Designing a minibinder for an Allokutzneria GAF domain

The target is a GAF domain-containing protein from Allokutzneria, possibly just one domain of it.

Target sequence: MQQCELVDEVREAVREPGCPRLRASLVADLVRSVTGFHWVGIYQASPSAVELLAWSGLPGPAHPRFPLAENLTLEAVRQAKPLVCNDVAGDPRYVAASDKIGSEVIVPVVEDGRVLGTLDVEDCRPGAFTDALVAKLLAIAAELVPLYEEQHALD

Starting binder, 63 residues forming two helices: MTWAELLEIYVFVKQQKMAREGAYEYYKDIDKEKAAEIMREIQAADRMLKKLYQAFREVRKAR

Predicted complex (target, then binder):
């Protein structure tokens, strides 16, 4: 699957009926299978915490819910911009899921200046996330907004 | 079969695969025969997921 087709596939999958966690589970697999990155997670943000909706890759999440504290996720949420860490070993903000990870990017899902959640991508290679790859992940993250618009259905 | 029904099945099979991946990691250095059996179950789940992925595409095309 070409990466331009990935954005379209994500857009379609997100807009189909289904519980947000189920739709996110398929989307995480789509992103990981096409990009080849080691791990992909989709989070929902609240004022005080993030909660994992779904992921793709192994191992499973070490921290499916954690507070917005001094970590890379908080920084990405505060800036409402992608945060790229191409050397996680040297960054104390990195919350380790595995000792095999070398780099991470956290891409906020933004609507009208508000961060609804994040697309979190990890890879074993340090320096895996070029500017071009980050731009593609940002385009994917922009398509995820409808996952969060059914939050009232979750109440 | 609707998209929503396919999605529920897909995620169920994915969850079954992930549970077996965890079990494989536990047994791979303890009991090679058990690990091999688990790997065959993982591979069966992978084949099912590939068929379900194609089914999503067929539902989309029918629209």
């Amino acid at each position: 699957m070409q990466q331009c087709e990935l954005v379209d596939e994500v857009r379609e999958a997100v807009r189909e009926p289904g519980c947000p966690r189920l739709r996110a589970s398929l989307v995480a697999d789509l992103v990981r299978s096409v990009t080849g990155f080691h791990w992909v997670g989709i989070y929902q943000a609240s004022p005080s915490a993030v909660e994992l909706l779904a992921w793709s890759g192994l191992p499973g999440p070490a921290h499916p819910r954690f507070p917005l504290a001094e970590n890379l996720t908080l920084e990405a949420v505060r800036q409402a911009k992608p945060l790229v860490c191409n050397d996680v070993a040297g960054d104390p903000r990195y919350v380790a899921a595995s000792d095999k990870i070398g780099s991470e990017v956290i891409v906020p899902v933004v609507e009208d200046g508000r961060v609804l959640g994040t697309l979190d991508v990890e890879d074993c290679r340090p320096g895996a996330f070029t500017d071009a790859l980050v731009a593609k992940l940002l385009a994917i993250a922009a398509e995820l907004v409808p996952l969060y618009e059914e939050q009232h259905a979750l109440d | 079969m609707t998209w929503a029904e396919l999605l529920e099945i897909y995620v169920f099979v994915k969850q079954q695969k992930m549970a077996r991946e965890g079990a494989y990691e536990y047994y791979k250095d303890i009991d090679k025969e058990k690990a091999a059996e688990i790997m065959r179950e993982i591979q069966a789940a992978d084949r099912m997921l590939k068929k379900l992925y194609q089914a999503f595409r067929e539902v989309r095309k029918a629209r």

The site on the target is largely helical. It includes an acidic stretch (Glu9, Glu12, Glu16), a loop at Pro17 and Gly18, and a hydrophobic patch (Leu22, Leu26, Leu30) beside Ser25 and Asp29, and it continues along Trp55 to Leu58.

All structures and binding outcomes here are computed predictions, not assay results. Each mutation is made in the binder and compared with the working design, the best so far.

1. Binder Glu21 rests against target Leu58. With lysine in its place, does the mutant gain or lose affinity? Prediction: Neither; affinity is about the same, and Glu21 stays. Lysine also meets Leu58, suggesting that this contact tolerates either charge.

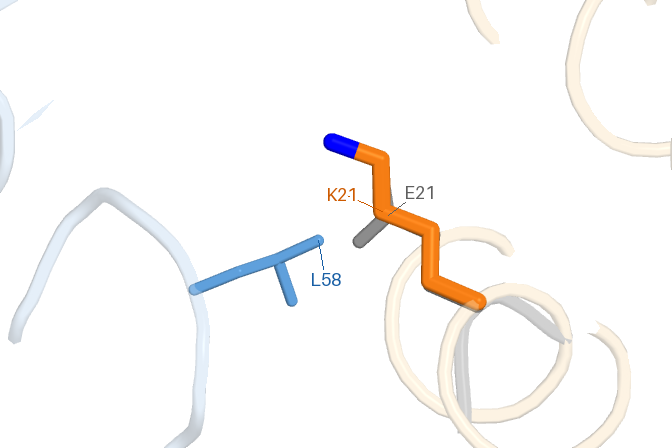
Lysine (orange) in place of Glu21 (gray), with target Leu58 (blue). Only one of the repeated predictions is pictured each time, with dashes for its possible hydrogen bonds; the text follows the consensus of the predictions, so the two can differ.

2. Binder Tyr10 lies against target Leu26 and Asp29, hydrogen-bonding to the latter. Is binding preserved, improved or reduced with valine in its place? Prediction: Greatly reduced. No reliable bound arrangement emerges, probably because valine lacks both the ring's reach and its hydroxyl.

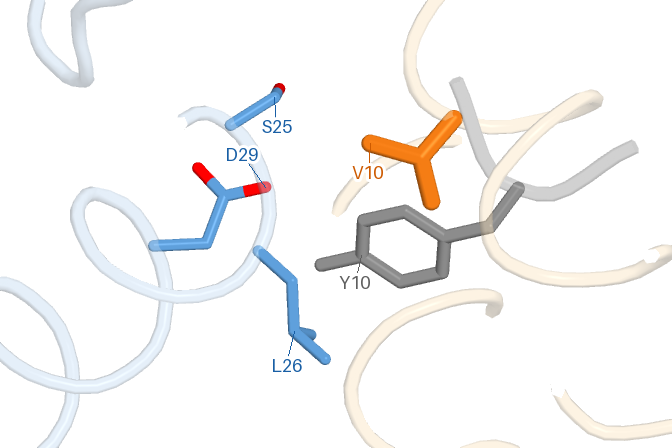
Valine in place of Tyr10, with target Ser25, Leu26 and Asp29.

3. Binder Phe56 contacts target Leu26. How does tyrosine in its place affect complex formation? Prediction: Complex formation is strongly disfavoured. The binder cannot be placed with confidence; the added hydroxyl may be costly in hydrophobic surroundings.

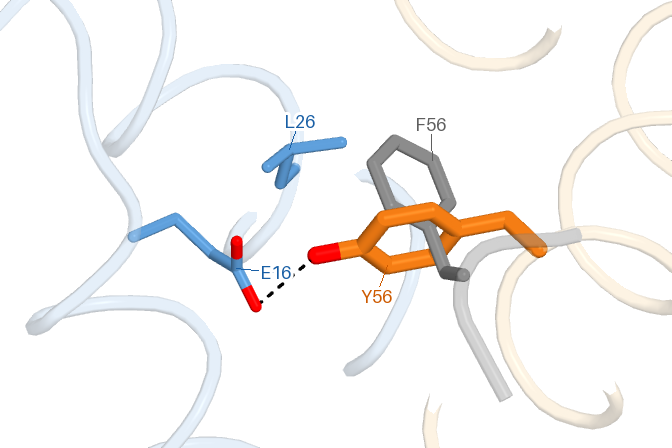
Tyrosine in place of Phe56, with target Glu16 and Leu26.

4. Arg63, at the binder's tail, forms a salt bridge with target Glu16. Does tyrosine in its place weaken or strengthen binding? Prediction: It weakens binding sharply. The complex becomes uncertain, plausibly because a neutral ring cannot replace the charge pair.

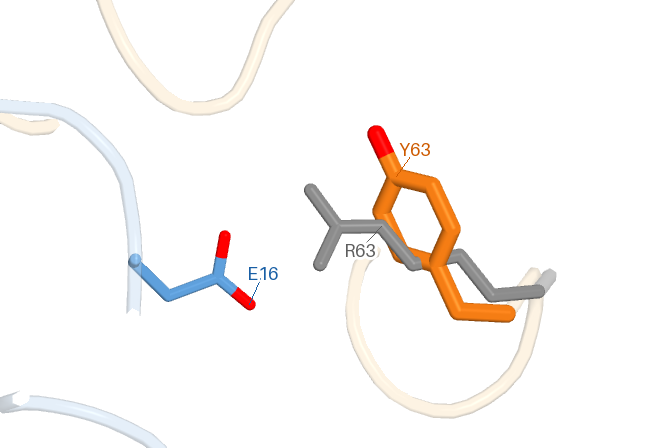
Tyrosine in place of Arg63, overlaid on the earlier pose, with target Glu16.

5. Binder Trp3 covers target Ala13 and Glu16. With tyrosine in its place, does the mutant hold on more tightly? Prediction: Seemingly not; its grip loosens. Tyrosine keeps Glu16 but loses Ala13, and the binder shifts, drawing its Val11 off target Leu22. The smaller ring may anchor this end less well.

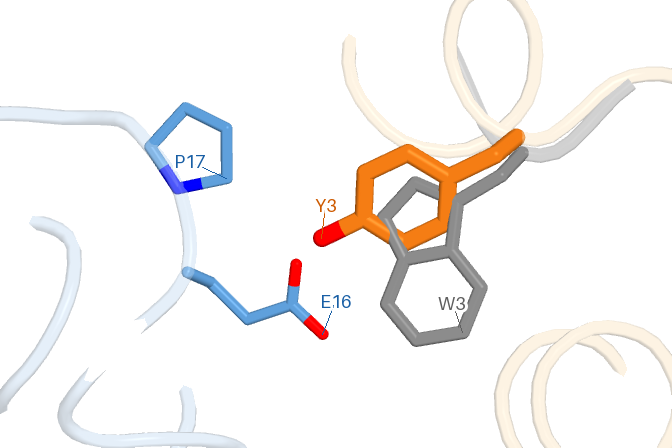
Tyrosine in place of Trp3, the old binder overlaid on the new pose, with target Glu16 and Pro17.

6. Does the binder gain or lose affinity with asparagine in place of Phe56, which touches target Leu26? Prediction: It loses a great deal. No dependable complex is found. As with tyrosine, a polar group seems unwelcome here.

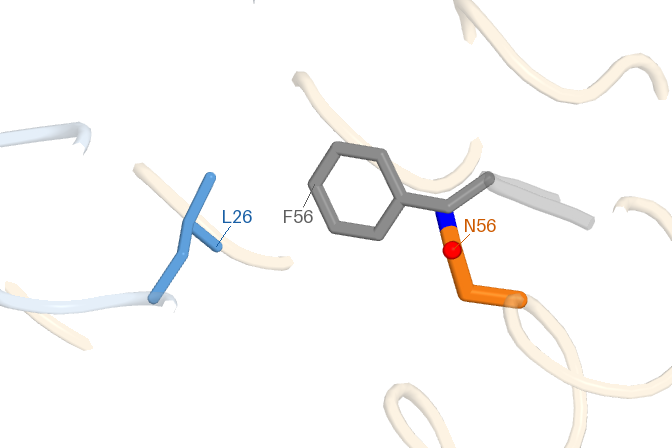
Asparagine in place of Phe56, with target Leu26.

7. Binder Leu7 nestles among target Leu22, Arg23 and Leu26. Is binding preserved, improved or reduced with phenylalanine in its place? Prediction: Much reduced. The binder has no convincing position. Phenylalanine is hydrophobic too, so its rigid bulk is the likely problem.

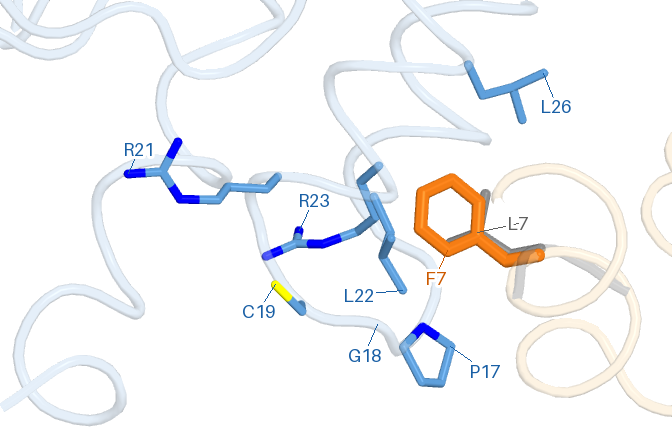
Phenylalanine in place of Leu7, overlaid on the earlier pose, with target Leu22, Arg23, Leu26 and neighbours.

8. What happens to complex formation with asparagine in place of Tyr10, the partner of target Leu26 and Asp29? Prediction: It is heavily disfavoured. No trustworthy structure results. Asparagine can form hydrogen bonds, but is probably too short to stand in for tyrosine.

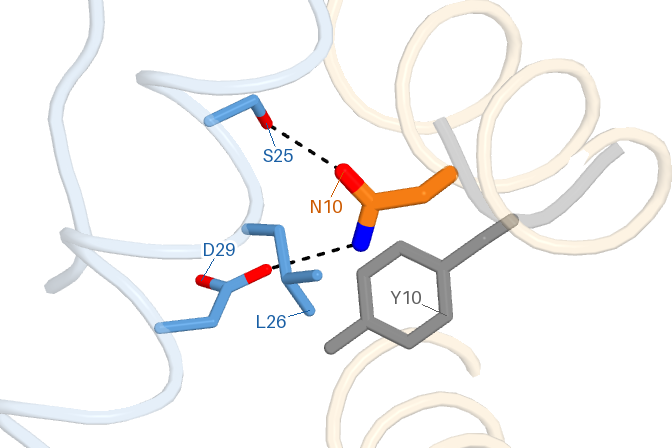
Asparagine in place of Tyr10, with target Ser25, Leu26 and Asp29.

9. Does tyrosine in place of Leu7, which touches target Leu22, Arg23 and Leu26, weaken or strengthen binding? Prediction: It weakens binding severely. The placement is again unreliable, supporting the idea that an aromatic ring fits poorly here.

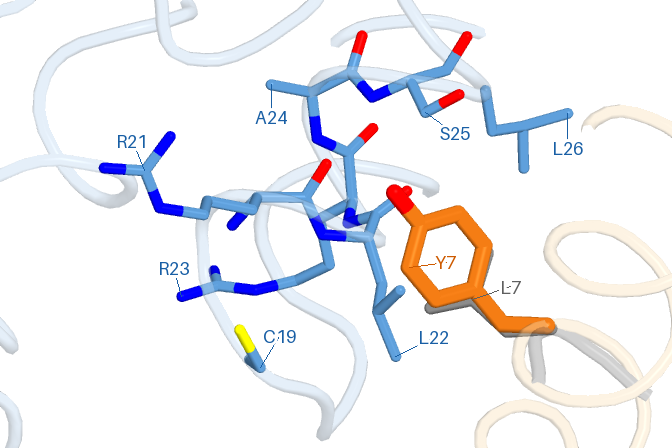
Tyrosine in place of Leu7, overlaid on the earlier pose, with target Leu22, Arg23, Leu26 and neighbours.

10. Binder Ala4 only grazes target Pro17. With glycine in its place, does the mutant hold on more tightly? Prediction: Seemingly not; its grip loosens greatly. No clear binding mode remains. So slight a contact hardly explains this, but glycine may destabilise the binder's first helix.

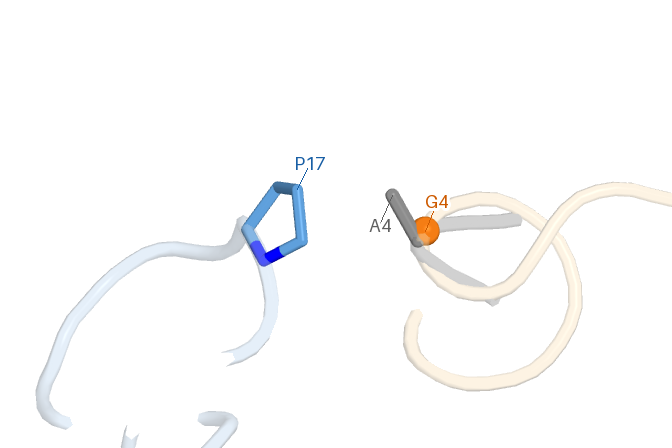
Glycine in place of Ala4, overlaid on the earlier pose, with target Pro17.

11. Is affinity gained or lost with glutamine in place of Leu7, the neighbour of target Leu22, Arg23 and Leu26? Prediction: The mutant loses affinity. The binder shifts, with glutamine keeping Leu22 and hydrogen-bonding to the backbone of target Pro17. That bond apparently cannot repay the lost hydrophobic packing.

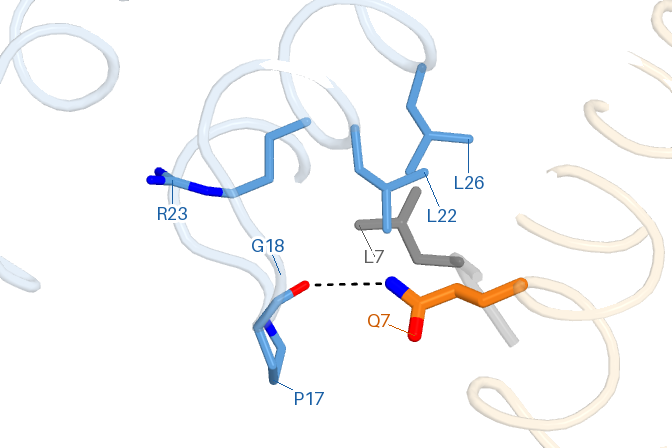
Glutamine in place of Leu7, with target Pro17, Gly18, Leu22, Arg23 and Leu26.

12. Is binding preserved, improved or reduced with histidine in place of Arg63, which pairs with target Glu16? Prediction: Sharply reduced. The bound structure is doubtful. Histidine is shorter and mostly neutral, so it probably forfeits the salt bridge.

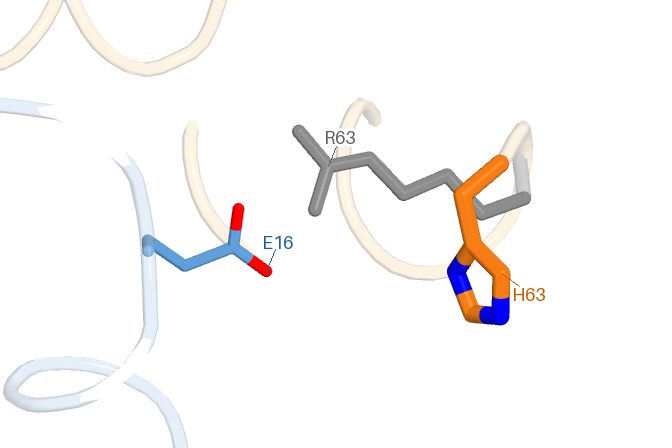
Histidine in place of Arg63, with target Glu16.

13. How does glutamate in place of Ala4, which just brushes target Pro17, affect complex formation? Prediction: Complex formation is favoured. Glutamate lies against target Pro17 and Gly18, likely adding reach while suiting a helix better than glycine does. This mutant becomes the working design.

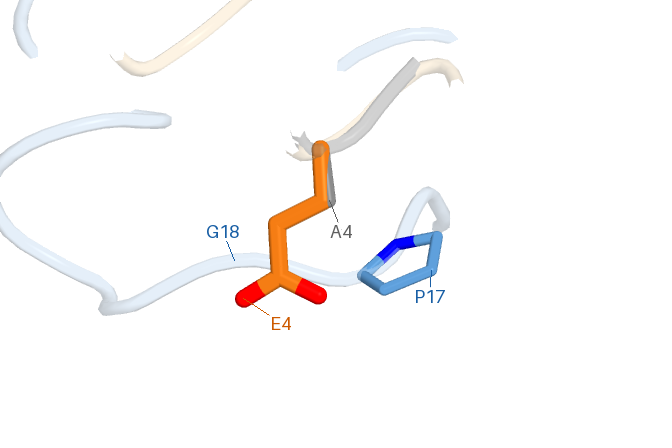
Glutamate in place of Ala4, with target Pro17 and Gly18.

14. Binder Val11 sits against target Leu22. Does methionine in its place weaken or strengthen binding? Prediction: It weakens binding greatly. No credible complex emerges, perhaps because the longer side chain crowds a close fit.

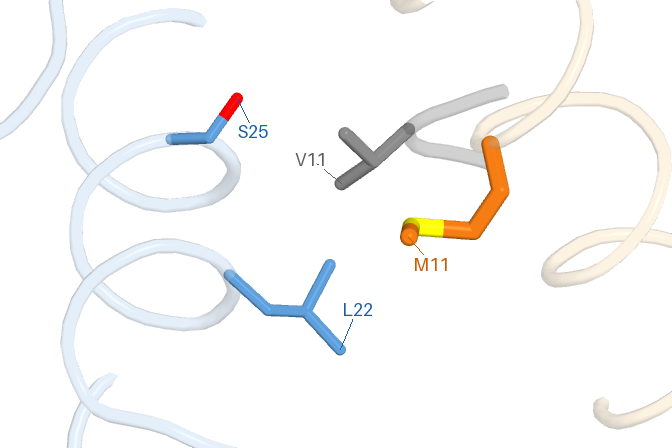
Methionine in place of Val11, with target Leu22 and Ser25.

15. Binder Arg60 lies along target Glu12 and forms a salt bridge with it. With histidine in its place, does the mutant hold on more tightly? Prediction: Seemingly not; its grip is far looser. Its position is unresolved, and histidine probably lacks the length and charge this acidic stretch calls for.

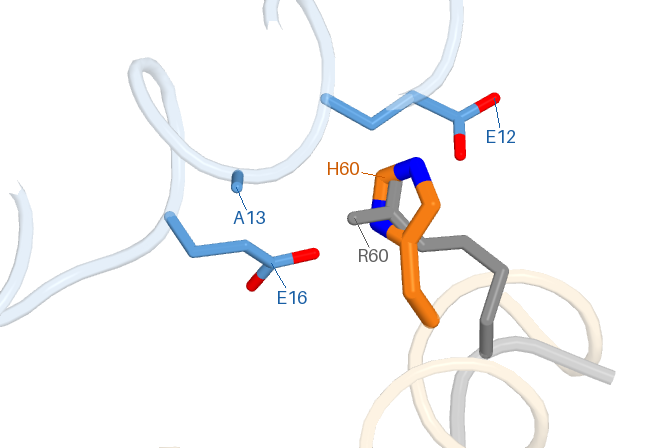
Histidine in place of Arg60, overlaid on the earlier pose, with target Glu12, Ala13 and Glu16.

16. Binder Lys14 hydrogen-bonds to target Ser25 and the Trp55 backbone, and rests on target Asp29 in a salt bridge. With leucine in its place, does the mutant gain or lose affinity? Prediction: It gains a great deal. Leucine keeps only the packing against Asp29, while binder Met18 adds contacts with target Ser56 and Gly57. Lysine's bonds may not have covered the cost of shedding water from its charge. Leu14 joins Glu4 in the working design.

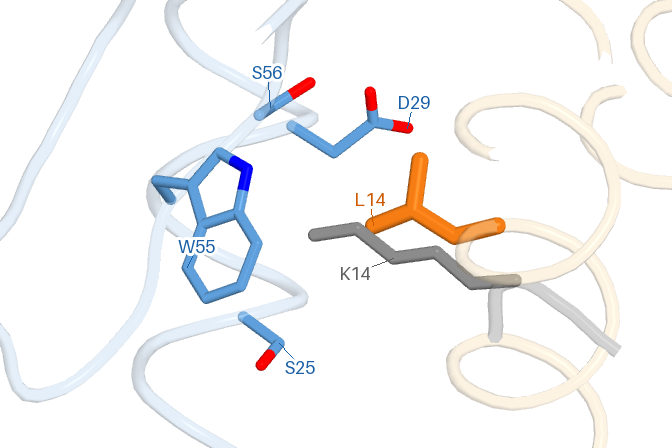
Leucine in place of Lys14, with target Ser25, Asp29, Trp55 and Ser56.

17. Is binding preserved, improved or reduced with methionine in place of Phe56, which leans on target Leu26? Prediction: Improved. Methionine scarcely reaches Leu26, but binder Trp3 regains target Ala13, a contact lost in the previous mutant, and binder Arg60 meets target Glu16. A flexible, nonpolar side chain may let the helices settle better. The working design takes on Met56.

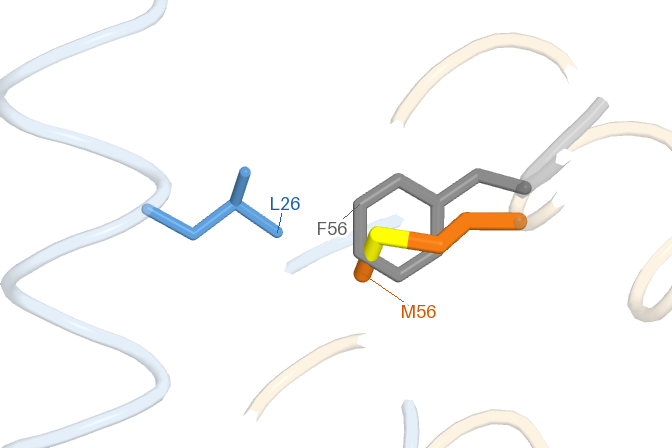
Methionine in place of Phe56, with target Leu26.

18. Binder Trp3 now spans target Ala13, Glu16 and Pro17. How does lysine in its place affect complex formation? Prediction: It is disfavoured. Lysine keeps Pro17 and forms a salt bridge with Glu16, but misses Ala13, and binder Arg63 loses its own bridge to Glu16. As tyrosine suggested, tryptophan's broad surface seems to matter.

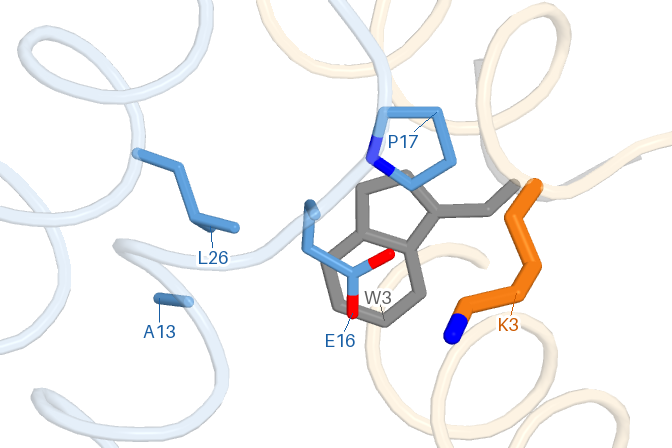
Lysine in place of Trp3, with target Ala13, Glu16, Pro17 and Leu26.

19. Binder Glu21 now touches target Leu58 and forms a salt bridge with target Arg32. Does aspartate in its place weaken or strengthen binding? Prediction: Neither; binding is about steady, and Glu21 stays. The shorter aspartate keeps Leu58 but drops the bridge, which presumably contributes little.

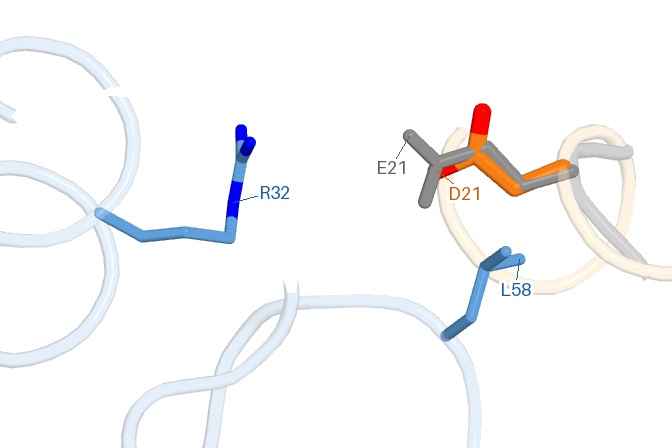
Aspartate in place of Glu21, with target Arg32 and Leu58.

The best design overall has glutamate in place of Ala4, leucine in place of Lys14 and methionine in place of Phe56. It is predicted to bind far better than the start, with a confidently modelled interface.

Final sequence: MTWEELLEIYVFVLQQKMAREGAYEYYKDIDKEKAAEIMREIQAADRMLKKLYQAMREVRKAR

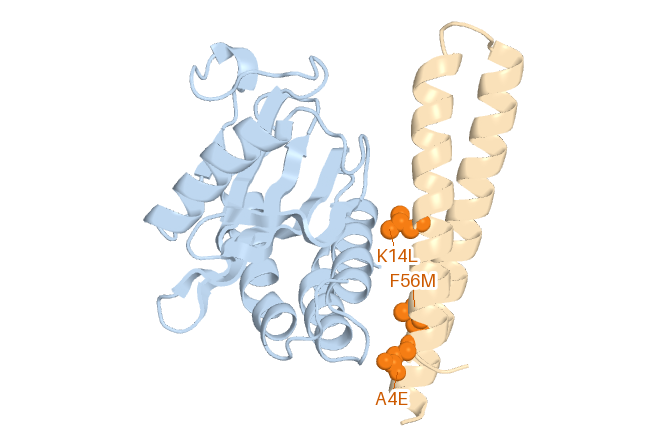
The final complex, with the target pale blue, the binder pale orange and the mutated side chains as orange spheres.

On the binder's first helix, the predictions favour broad Trp3 over target Ala13 and Glu16, aliphatic Leu7 and compact Val11 on the leucine patch, and Tyr10 reaching target Leu26 and Asp29. They prefer glutamate at position 4, beside the target's loop, and leucine over lysine at position 14, even next to an aspartate. Position 21 tolerates either charge.

On the second helix and tail, they favour a nonpolar residue at 56, with methionine the best tried, and arginines at 60 and 63 facing the acidic stretch. The mutations to avoid are tyrosine or lysine at 3, glycine at 4, aromatic rings or glutamine at 7, short side chains at 10, a longer one at 11, polar groups at 56, and loss of positive charge at 60 or 63.